# Substitutions in a nanobody modelled against a pentacotripeptide-repeat domain

The target was the pentacotripeptide-repeat region of a PRORP domain-containing protein from the willow *Salix viminalis*. Repeats of this family are built from paired helices and typically bind RNA. The binder was a nanobody, a single antibody domain, numbered here sequentially along its chain. Every structure was computed, and the binding labels rest on interface scores drawn from those predictions, not on measurements.

Target sequence: MKTRGCKPDVFSYNILINGYCKAKRIDEAKQLLNEMIHQGLTPNNVSYNTLIHGLCQLGYLREAHNLFKNMHTNGNLPNTYTYSILLDGLCKQGYLGKAFGLFRTMQSTYSKPNLVMYNILIDALCKSGNLRDARKLFSELFVKGLRPNAQIYTTIINGFVKKDC

Starting nanobody sequence: QVQLQESGGGLVQPGGSLRLSCAASGSISKNQLMGWYRQTPGNQRELVATITYKGIPNYADSLKGRFTISRENAENTVYLQMNSLKPEDTAIYYCKYIVFDEETWLLDYWGQGTQVTVSS

Computed backbone of the complex, before any changes:
């Protein structure tokens, strides 16, 4: 181990947290976040986002939500990536209502919403058969002065083409 | 179900001070975060400061030391003390109220904004 040396820094903890998340050892990943704090280090957005992403991938949405709340109280305010991984997690577990609520709240904070978030929601609506709502959300991009990227067009085409044989 | 009323904005000379206040009314939750954001024309709203119900503050890095956020829970009011004001602090200042909820995960409410103008 490096000296300054020999003590892990936040970057080192983030690598370990990610490794345990990928190995599906989420309890150990959570323990590393707590250990970081007890060592006098301050977790950053990467620390929280890595663990939140791992929790979402494993379906632990209540725990992901608790970390999301803790980000606000600890002064590590969520960024657009944080919202994207939460939206994706909610959509993949079928919680479209919660995903929309979170999306609308995020829109009120940022005047130029992330195209990745639009794609996540449009894809989820298409897959659930809500094509009217998917089209409405796609049209919202133009009202807000945004231009769909190739991914959003692919998502819409795939969603609407599948209704035709 | 939360209404926010900002006050305390106005015109001030460079180096001057202003104190903004934001009173929250309606269905107030102790599971809340309140804060101040500011916006100049053509830009996104930027964080200024937040404060938890327990009074734990957080500040944007660029504003640390000049601005102080505080709260009075008996009045459901947060304050932003702005000292050593500069012309670049000219903006509309918005109060924000965030509540964490199991149904929607997060709800937020914005005030109408109060103008702060620092003359050159």
């Amino acid at each position: 181990m490096k000296t300054r040396g020999c003590k892990p820094d936040v970057f080192s903890y983030n690598i370990l947290i990610n490794g345990y998340c990928k190995a599906k050892r989420i309890d150990e990943a959570k323990q590393l976040l707590n250990e970081m704090i007890h060592q006098g280090l301050t977790p950053n957005n990467v620390s929280y986002n890595t663990l939140i992403h791992g929790l979402c991938q494993l379906g632990y949405l209540r725990e992901a939500h608790n970390l999301f709340k803790n980000m606000h109280t600890n002064g590590n305010l969520p960024n657009t990536y944080t919202y994207s991984i939460l939206l994706d997690g909610l959509c993949k577990q079928g919680y479209l209502g919660k995903a929309f609520g979170l999306f609308r709240t995020m829109q009120s904070t940022y005047s130029k919403p992330n195209l990745v978030m639009y794609n996540i929601l449009i894809d989820a609506l298409c897959k659930s058969g809500n094509l009217r709502d998917a089209r409405k959300l796609f049209s919202e991009l133009f009202v807000k002065g945004l231009r769909p990227n190739a991914q959003i067009y692919t998502t819409i085409i795939n969603g609407f083409v599948k209704k035709d044989c | 179900q939360v209404q926010l009323q900002e006050s305390g904005g106005g015109l001030v000379q460079p180096g001057g001070s202003l104190r903004l206040s934001c009173a929250a009314s309606g269905s107030i939750s102790k599971n809340q975060l309140m804060g101040w954001y500011r916006q100049t024309p053509g830009n996104q709203r930027e964080l200024v400061a937040t404060i938890t119900y327990k009074g734990i503050p957080n500040y944007a890095d660029s504003l640390k030391g000049r601005f102080t956020i505080s709260r009075e829970n008996a009045e459901n009011t947060v304050y932003l003390q702005m000292n050593s004001l500069k012309p670049e602090d000219t903006a509309i200042y918005y109060c924000k109220y965030i509540v964490f909820d199991e149904e929607t995960w997060l709800l937020d409410y914005w005030g109408q904004g109060t103008q702060v103008t620092v003359s050159s």

The site combined target helices, which supplied His65, Phe68, Lys69, His72, Leu86, Leu90, Lys98, Leu102, Thr105, Ser108 and Thr109, with loop residues such as Leu77. It therefore offered a greasy patch, several positive charges and a polar edge. In the starting model, the nanobody's third binding loop (CDR3) covered most of it. Trp105 lay among Leu61, His65, Leu86, Leu90 and Lys98, and Leu106 sat against Phe68, Leu102 and Thr105. CDR1 and CDR2 reached His72 and Thr73. Each variant below was compared with the working design, the best found up to that point.

## 1. Ile98Leu + Trp105Phe

This variant combined two CDR3 substitutions, Ile98Leu and Trp105Phe. It was expected to be a stronger binder than the starting design, and both changes were carried forward. Residue 98 touched His72 only lightly before and after, with Leu98 adding a slight contact to Thr105. Phe105 kept the backbone hydrogen bond to His65 and the packing on Leu86, Leu90 and Lys98; it gained Phe68 and Leu102 and lost Leu61. A smaller, still aromatic and nonpolar side chain probably suited this greasy patch, though the pair was not separated.

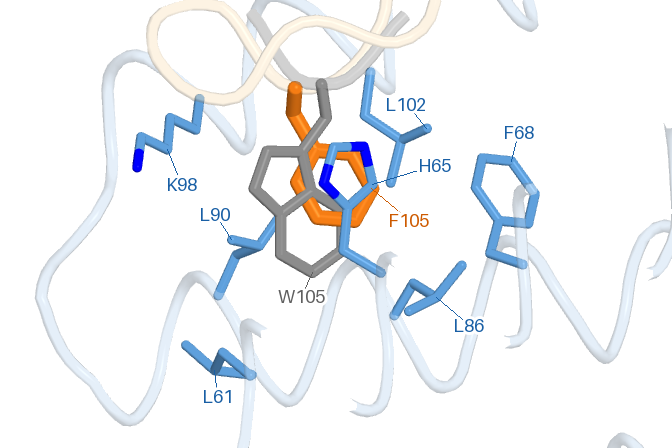
Trp105Phe, with the old side chain in gray, the new one in orange and target residues including His65, Phe68, Leu86, Leu90 and Leu102 in blue. The close-ups each come from a single predicted structure, whose polar contacts are dashed; the description keeps to bonds found in a majority of the models.

## 2. Glu103Asp

The single substitution Glu103Asp, in CDR3, was expected to give a weaker binder, so the working design stayed as it was. Glu103 had made a marginal contact with the target's Lys98, and so did Asp103. Both side chains are acidic, but aspartate is shorter and may have served the positive lysine less well. The nearly identical contacts do not show this directly.

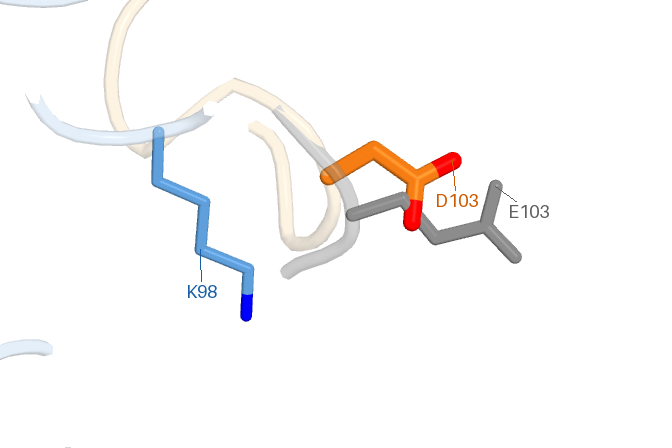
Glu103Asp beside the target's Lys98.

## 3. Asn31Asp + Leu33Ile + Thr50Leu

Asn31Asp and Leu33Ile in CDR1 were joined by Thr50Leu in CDR2. The variant was expected to be a stronger binder and became the working design. Asn31 had only brushed Lys69, whereas Asp31 packed on it and formed a salt bridge. Ile33 held the same place against His72 as Leu33 had, and Leu50 gained a faint contact with Leu77 where Thr50 had none. Elsewhere, Tyr37 and Lys54 gained hydrogen bonds to Thr109 and Asn74, while Trp110 lost one to Ser108. The new pairing of opposite charges at Lys69 is a plausible contributor, but the three changes were made together.

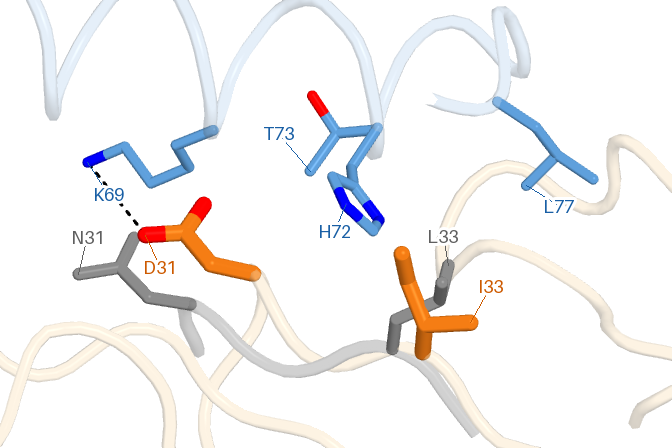
Asn31Asp and Leu33Ile near the target's Lys69, His72, Thr73 and Leu77.

## 4. Thr104Gln + Asp108Asn

Two CDR3 positions changed here, through Thr104Gln and Asp108Asn. The result was expected to be a much weaker binder, and the working design was retained. Thr104 had been in light contact with Lys98, Gly101 and Leu102; Asp108 had packed on Thr105 and hydrogen-bonded to Ser108. The model of the variant was too uncertain for its new contacts to be read. Asparagine lacks aspartate's negative charge, which may have mattered, but Thr104Gln could equally have been responsible.

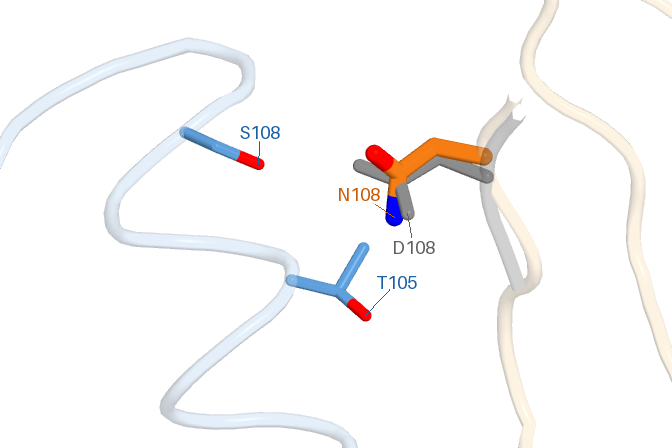
Asp108Asn near the target's Thr105 and Ser108.

## 5. Ile33His + Lys96Thr

Ile33His in CDR1 was paired with Lys96Thr in CDR3. The variant was expected to be a much weaker binder and was not adopted. In the working design, Ile33 packed on His72 and Lys96 hydrogen-bonded to Ser108 and Thr109. No reliable placement was obtained for the variant, so the fate of those contacts is unknown. Threonine is shorter than lysine and uncharged, and may not have replaced its reach to the polar edge; the share of each change is unresolved.

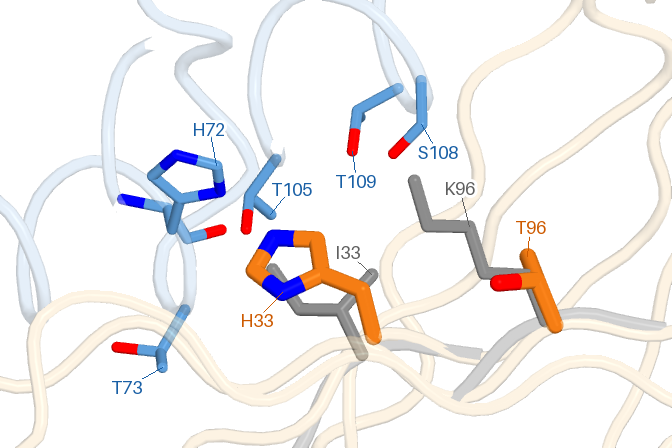
Ile33His and Lys96Thr, with the variant laid onto the earlier design's pose, near the target's His72, Thr73, Thr105, Ser108 and Thr109.

## 6. Leu106Val

Leu106Val, a lone CDR3 substitution, was expected to yield a stronger binder and was carried forward. Val106 packed on Phe68, Leu102 and Thr105 just as Leu106 had, but the backbone hydrogen bond to Thr105 disappeared. Leu50 now packed on Leu77 and Phe105 regained Lys98, while Lys54 and Lys96 lost hydrogen bonds to Asn74 and Ser108. Valine is smaller yet still nonpolar, so it remained compatible with Phe68 and Leu102. The mixed contact changes do not account clearly for the gain.

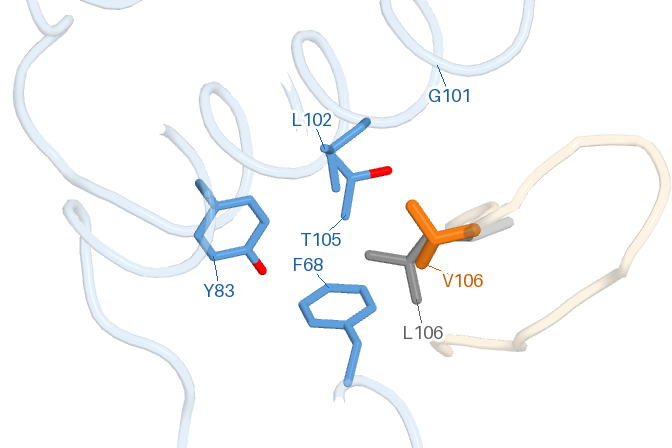
Leu106Val among the target's Phe68, Tyr83, Gly101, Leu102 and Thr105.

## 7. Asp31Glu + Leu107Ile

With Asp31Glu in CDR1 and Leu107Ile in CDR3, the variant was expected to bind about as well as the working design, which was kept. Glu31 preserved the salt bridge to Lys69 but not the packing on it. Leu107 had touched Thr105 faintly, and Ile107 made no steady contact; nearby, Asp108 gained packing on Thr105. Retention of the negative charge opposite Lys69 probably helps explain the similar result.

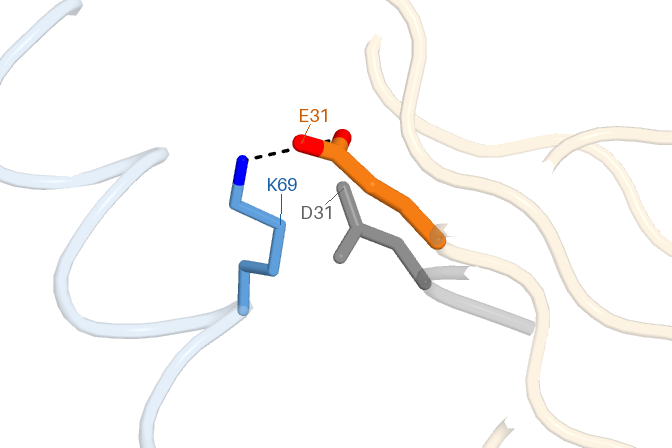
Asp31Glu beside the target's Lys69.

## 8. Phe100Leu + Asp108Asn

Phe100Leu and Asp108Asn, both in CDR3, gave a variant expected to be a much weaker binder. The working design did not change. Leu100 still packed on Phe68, Lys69 and His72, as Phe100 had. Asn108 kept the hydrogen bond to Ser108 and added packing on Thr105, while Asn58 in CDR2 lost its hydrogen bond to Gly75. The loss of an aromatic ring and of a negative charge are both possible causes, but the largely preserved contacts do not explain so large a drop.

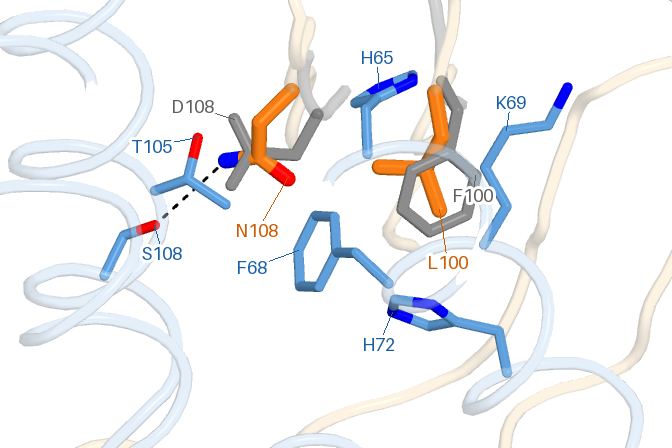
Phe100Leu and Asp108Asn near the target's His65, Phe68, Lys69, His72, Thr105 and Ser108.

## 9. Asp31Trp + Leu50Tyr + Lys96Ser + Phe105His

This variant carried Asp31Trp in CDR1, Leu50Tyr in CDR2, and Lys96Ser and Phe105His in CDR3. It was expected to be a much weaker binder and was set aside. The working design had Asp31 in a salt bridge with Lys69, Leu50 against Leu77, Lys96 hydrogen-bonded to Thr109, and Phe105 buried among residues including Phe68, Leu86, Leu90 and Leu102. The variant's pose was not dependable enough to compare. Histidine is more polar than phenylalanine and may have suited the greasy patch poorly, but four simultaneous changes prevent assignment.

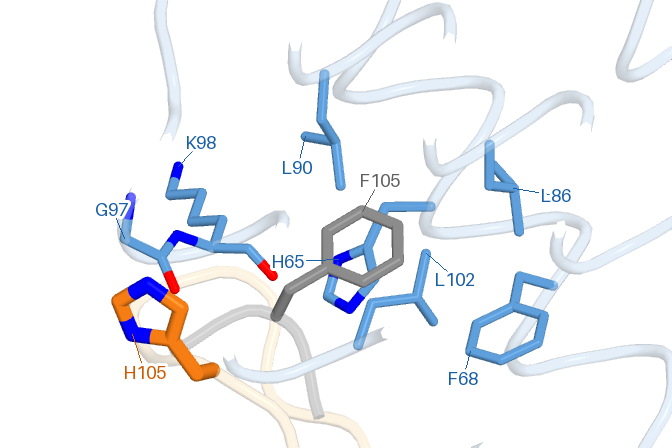
Phe105His, with the variant laid onto the earlier design's pose, near the target's His65, Phe68, Leu86, Leu90, Gly97, Lys98 and Leu102.

## 10. Glu103Asp + Asp108Gly

Glu103Asp returned, now alongside Asp108Gly in the same loop. The variant was expected to be a much weaker binder, leaving the working design in place. Asp103 kept the marginal contact with Lys98 that Glu103 had made. Asp108's hydrogen bond to Ser108 was lost, and Gly108 only grazed Thr105. Glycine has no side chain with which to replace that bond. Since Glu103Asp alone had brought a smaller decline in an earlier background, Asp108Gly probably added to the loss.

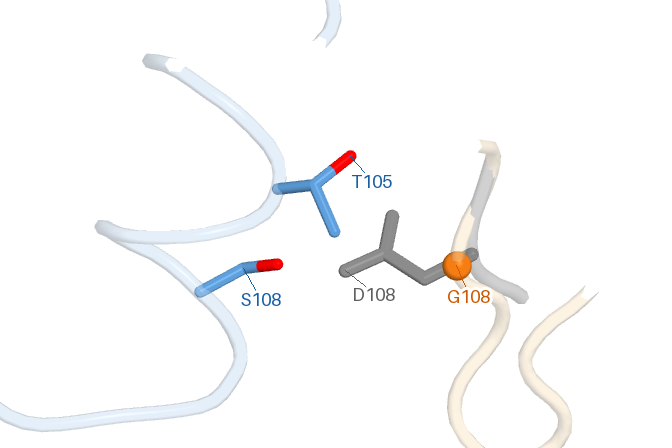
Asp108Gly near the target's Thr105 and Ser108.

## 11. Phe100Asn + Asp101Gly

Neighbouring CDR3 residues were altered by Phe100Asn and Asp101Gly. The variant was expected to be a much weaker binder and was not carried forward. Phe100 had packed on Phe68, Lys69 and His72, with Asp101 lightly touching His65. The variant could not be placed with confidence. Asparagine is polar and lacks an aromatic ring, so it was probably a poor substitute beside Phe68, although the role of Asp101Gly remains open.

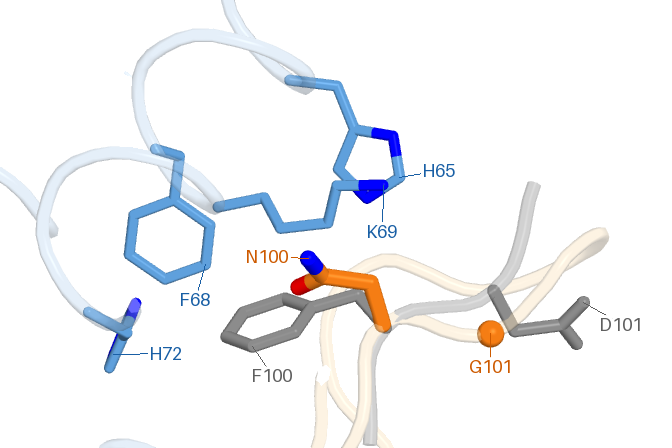
Phe100Asn and Asp101Gly, with the variant laid onto the earlier design's pose, near the target's His65, Phe68, Lys69 and His72.

## 12. Ile56Val + Asn58Val

Ile56Val and Asn58Val both fell in CDR2. The variant was expected to be a stronger binder and became the working design. Ile56 had packed on Asn74, while Val56 only skimmed Thr73. Asn58 had hydrogen-bonded to the backbone of Gly75 and packed on Gly75 and Leu77; Val58 kept only the Gly75 packing. Away from the changes, Arg45 hydrogen-bonded to the backbone of Ser108, Leu47 packed on Leu77 and Leu98 packed on His72, but Asp31 lost its packing on Lys69. The direct contacts weakened, so they do not explain the improvement; the gains elsewhere may have contributed.

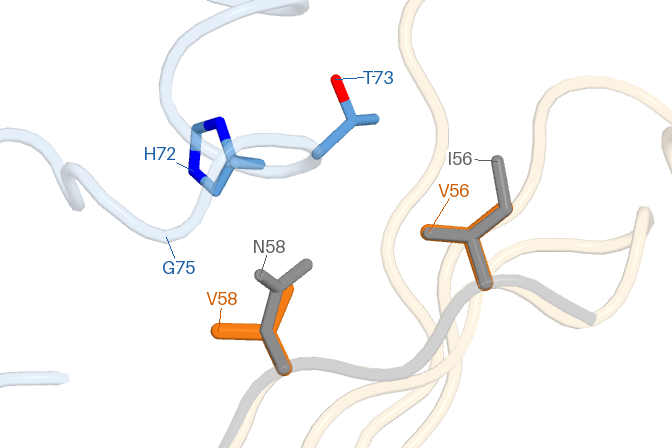
Ile56Val and Asn58Val, with the old binder laid onto the new pose, near the target's His72, Thr73 and Gly75.

## 13. Gln32Ala + Leu50Thr + Thr52Ser + Leu107Glu

Four substitutions were combined: Gln32Ala in CDR1, Leu50Thr and Thr52Ser in CDR2, and Leu107Glu in CDR3. The variant was expected to be a stronger binder, and all four were carried forward. Position 32 had no steady target contact with either residue. Thr50 matched Leu50's slight touch on Leu77, and Glu107 matched Leu107's on Thr105. Ser52 kept the packing on Thr73 and added a hydrogen bond to its backbone, while Asp31 and Lys54 gained packing on Lys69 and Thr73. The added polar contact at Thr73 may have helped, but no single change can be credited.

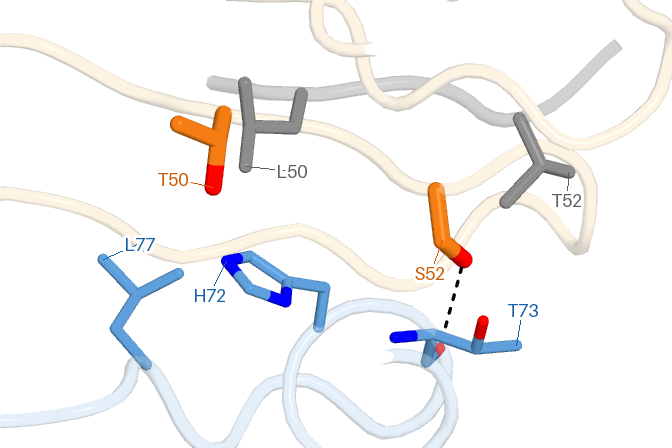
Leu50Thr and Thr52Ser near the target's His72, Thr73 and Leu77.

## 14. Leu98Asn + Asp101Ser + Phe105Val

Leu98Asn, Asp101Ser and Phe105Val were all placed in CDR3. The variant was expected to be a much weaker binder, and the working design stood. Leu98 had packed on His72, Asp101 had lightly met His65, and Phe105 had filled the patch around Phe68, Leu86, Leu90 and Leu102. The predicted pose was too unsure to reveal replacements. Valine is smaller than phenylalanine and not aromatic, so it may have filled the patch poorly, but the three effects cannot be separated.

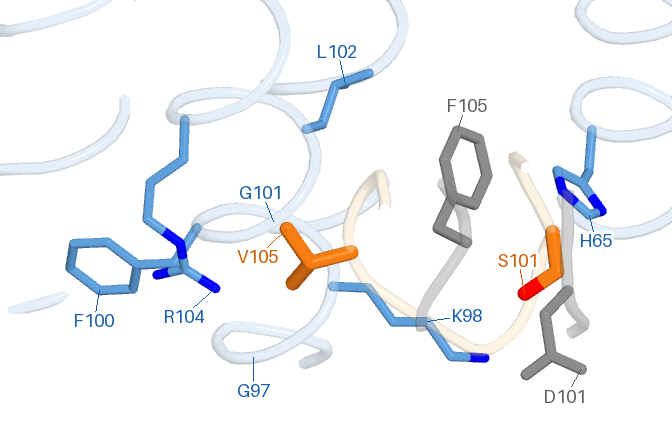
Asp101Ser and Phe105Val, with the variant laid onto the earlier design's pose, near target residues including His65, Lys98, Gly101 and Leu102.

## 15. Ile33Leu + Ser52Thr + Leu98Ile

Ile33Leu, Ser52Thr and Leu98Ile restored the starting residues at one position in each binding loop. The variant was expected to be a weaker binder and was not adopted. Leu33 and Ile98 still packed on His72, as their predecessors had. Thr52 kept its packing on Thr73 but lost the hydrogen bond to that residue's backbone. Asp31 also lost both its packing and its salt bridge with Lys69, and Tyr37 its packing on Thr109. The lost charge pairing probably contributed, though which substitution disturbed it is unclear.

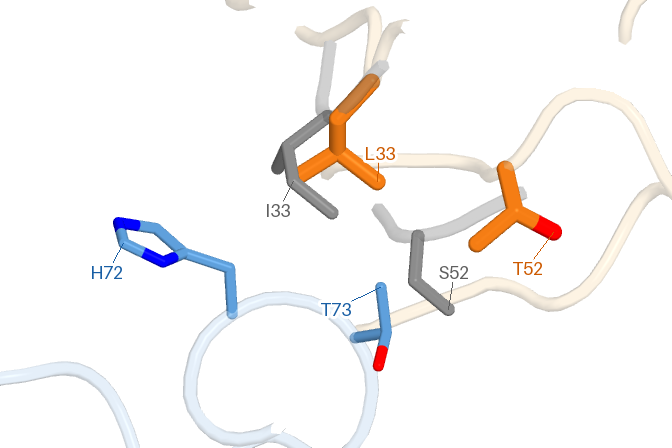
Ile33Leu and Ser52Thr near the target's His72 and Thr73.

## 16. Tyr53Val + Leu98Val + Val106Lys

Tyr53Val in CDR2 was combined with Leu98Val and Val106Lys in CDR3. The variant was expected to be a much weaker binder, and the working design was retained. Tyr53 had packed on Thr73, but Val53 had no steady contact. Val98 touched His72 more lightly than Leu98. Val106 had packed on Phe68, Leu102 and Thr105, whereas Lys106 only grazed Gly101 and Thr105. A charged lysine was probably ill suited to the greasy surface that valine had covered, although the other two changes also cost contacts.

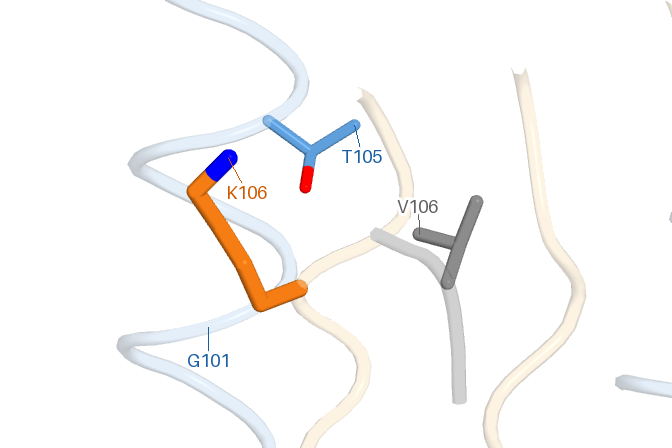
Val106Lys, with the old binder laid onto the new pose, near the target's Gly101 and Thr105.

## The overall best design

The best design was the one reached with variant 13, expected to be a much stronger binder than the starting nanobody. Its predicted interface was confident. Position 50 had returned to its original threonine.

Best nanobody sequence: QVQLQESGGGLVQPGGSLRLSCAASGSISKDAIMGWYRQTPGNQRELVATISYKGVPVYADSLKGRFTISRENAENTVYLQMNSLKPEDTAIYYCKYLVFDEETFVEDYWGQGTQVTVSS

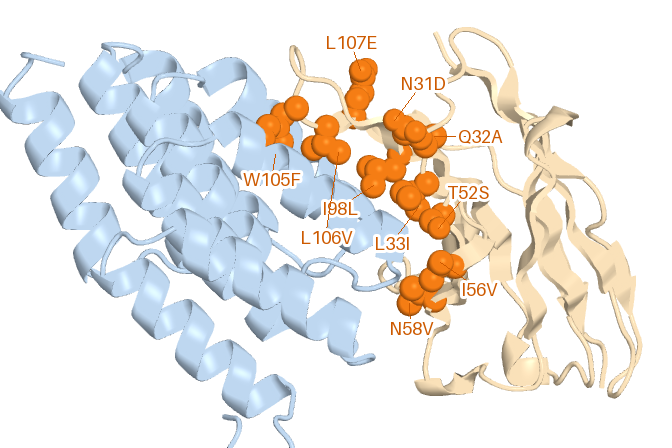
The whole final complex, with the target in pale blue, the binder in pale orange and side chains that differ from the start as orange spheres.

## What this target wants from a binder

The predictions favor a CDR3 centred on nonpolar side chains. Phe105 suited the patch formed by Phe68, Leu86, Leu90 and Leu102; variants with histidine or valine there fared much worse, always alongside other changes. Position 106 favored compact, nonpolar valine, the clearest preference because Leu106Val was tested alone. Lysine there belonged to a much weaker combination. Phe100 is also best kept, since both variants that replaced it lost heavily.

Around this core, charge and polarity mattered. An acidic residue at 31 suited Lys69, with aspartate and glutamate performing similarly. Asp108, facing Thr105 and Ser108, was the most consistent polar position: all three variants that replaced it, with asparagine or glycine, were much weaker, though each carried a second change. Glu103 was favored over aspartate in a direct test. Lys96, which reached Thr109, is prudent to retain, as threonine and serine appeared only in much weaker combinations.

At the edge, Ile33 and Leu98 against His72, and Ser52 and Tyr53 against Thr73, belong to the best design, but their individual value was not isolated. Valines at 56 and 58 were accepted together, while position 50 showed no clear choice between threonine and leucine. The main things to avoid are polar or charged side chains facing the greasy patch, and loss of the acidic groups at 31 and 108. Preserved contacts alone were not a sufficient guide, as Phe100Leu + Asp108Asn showed.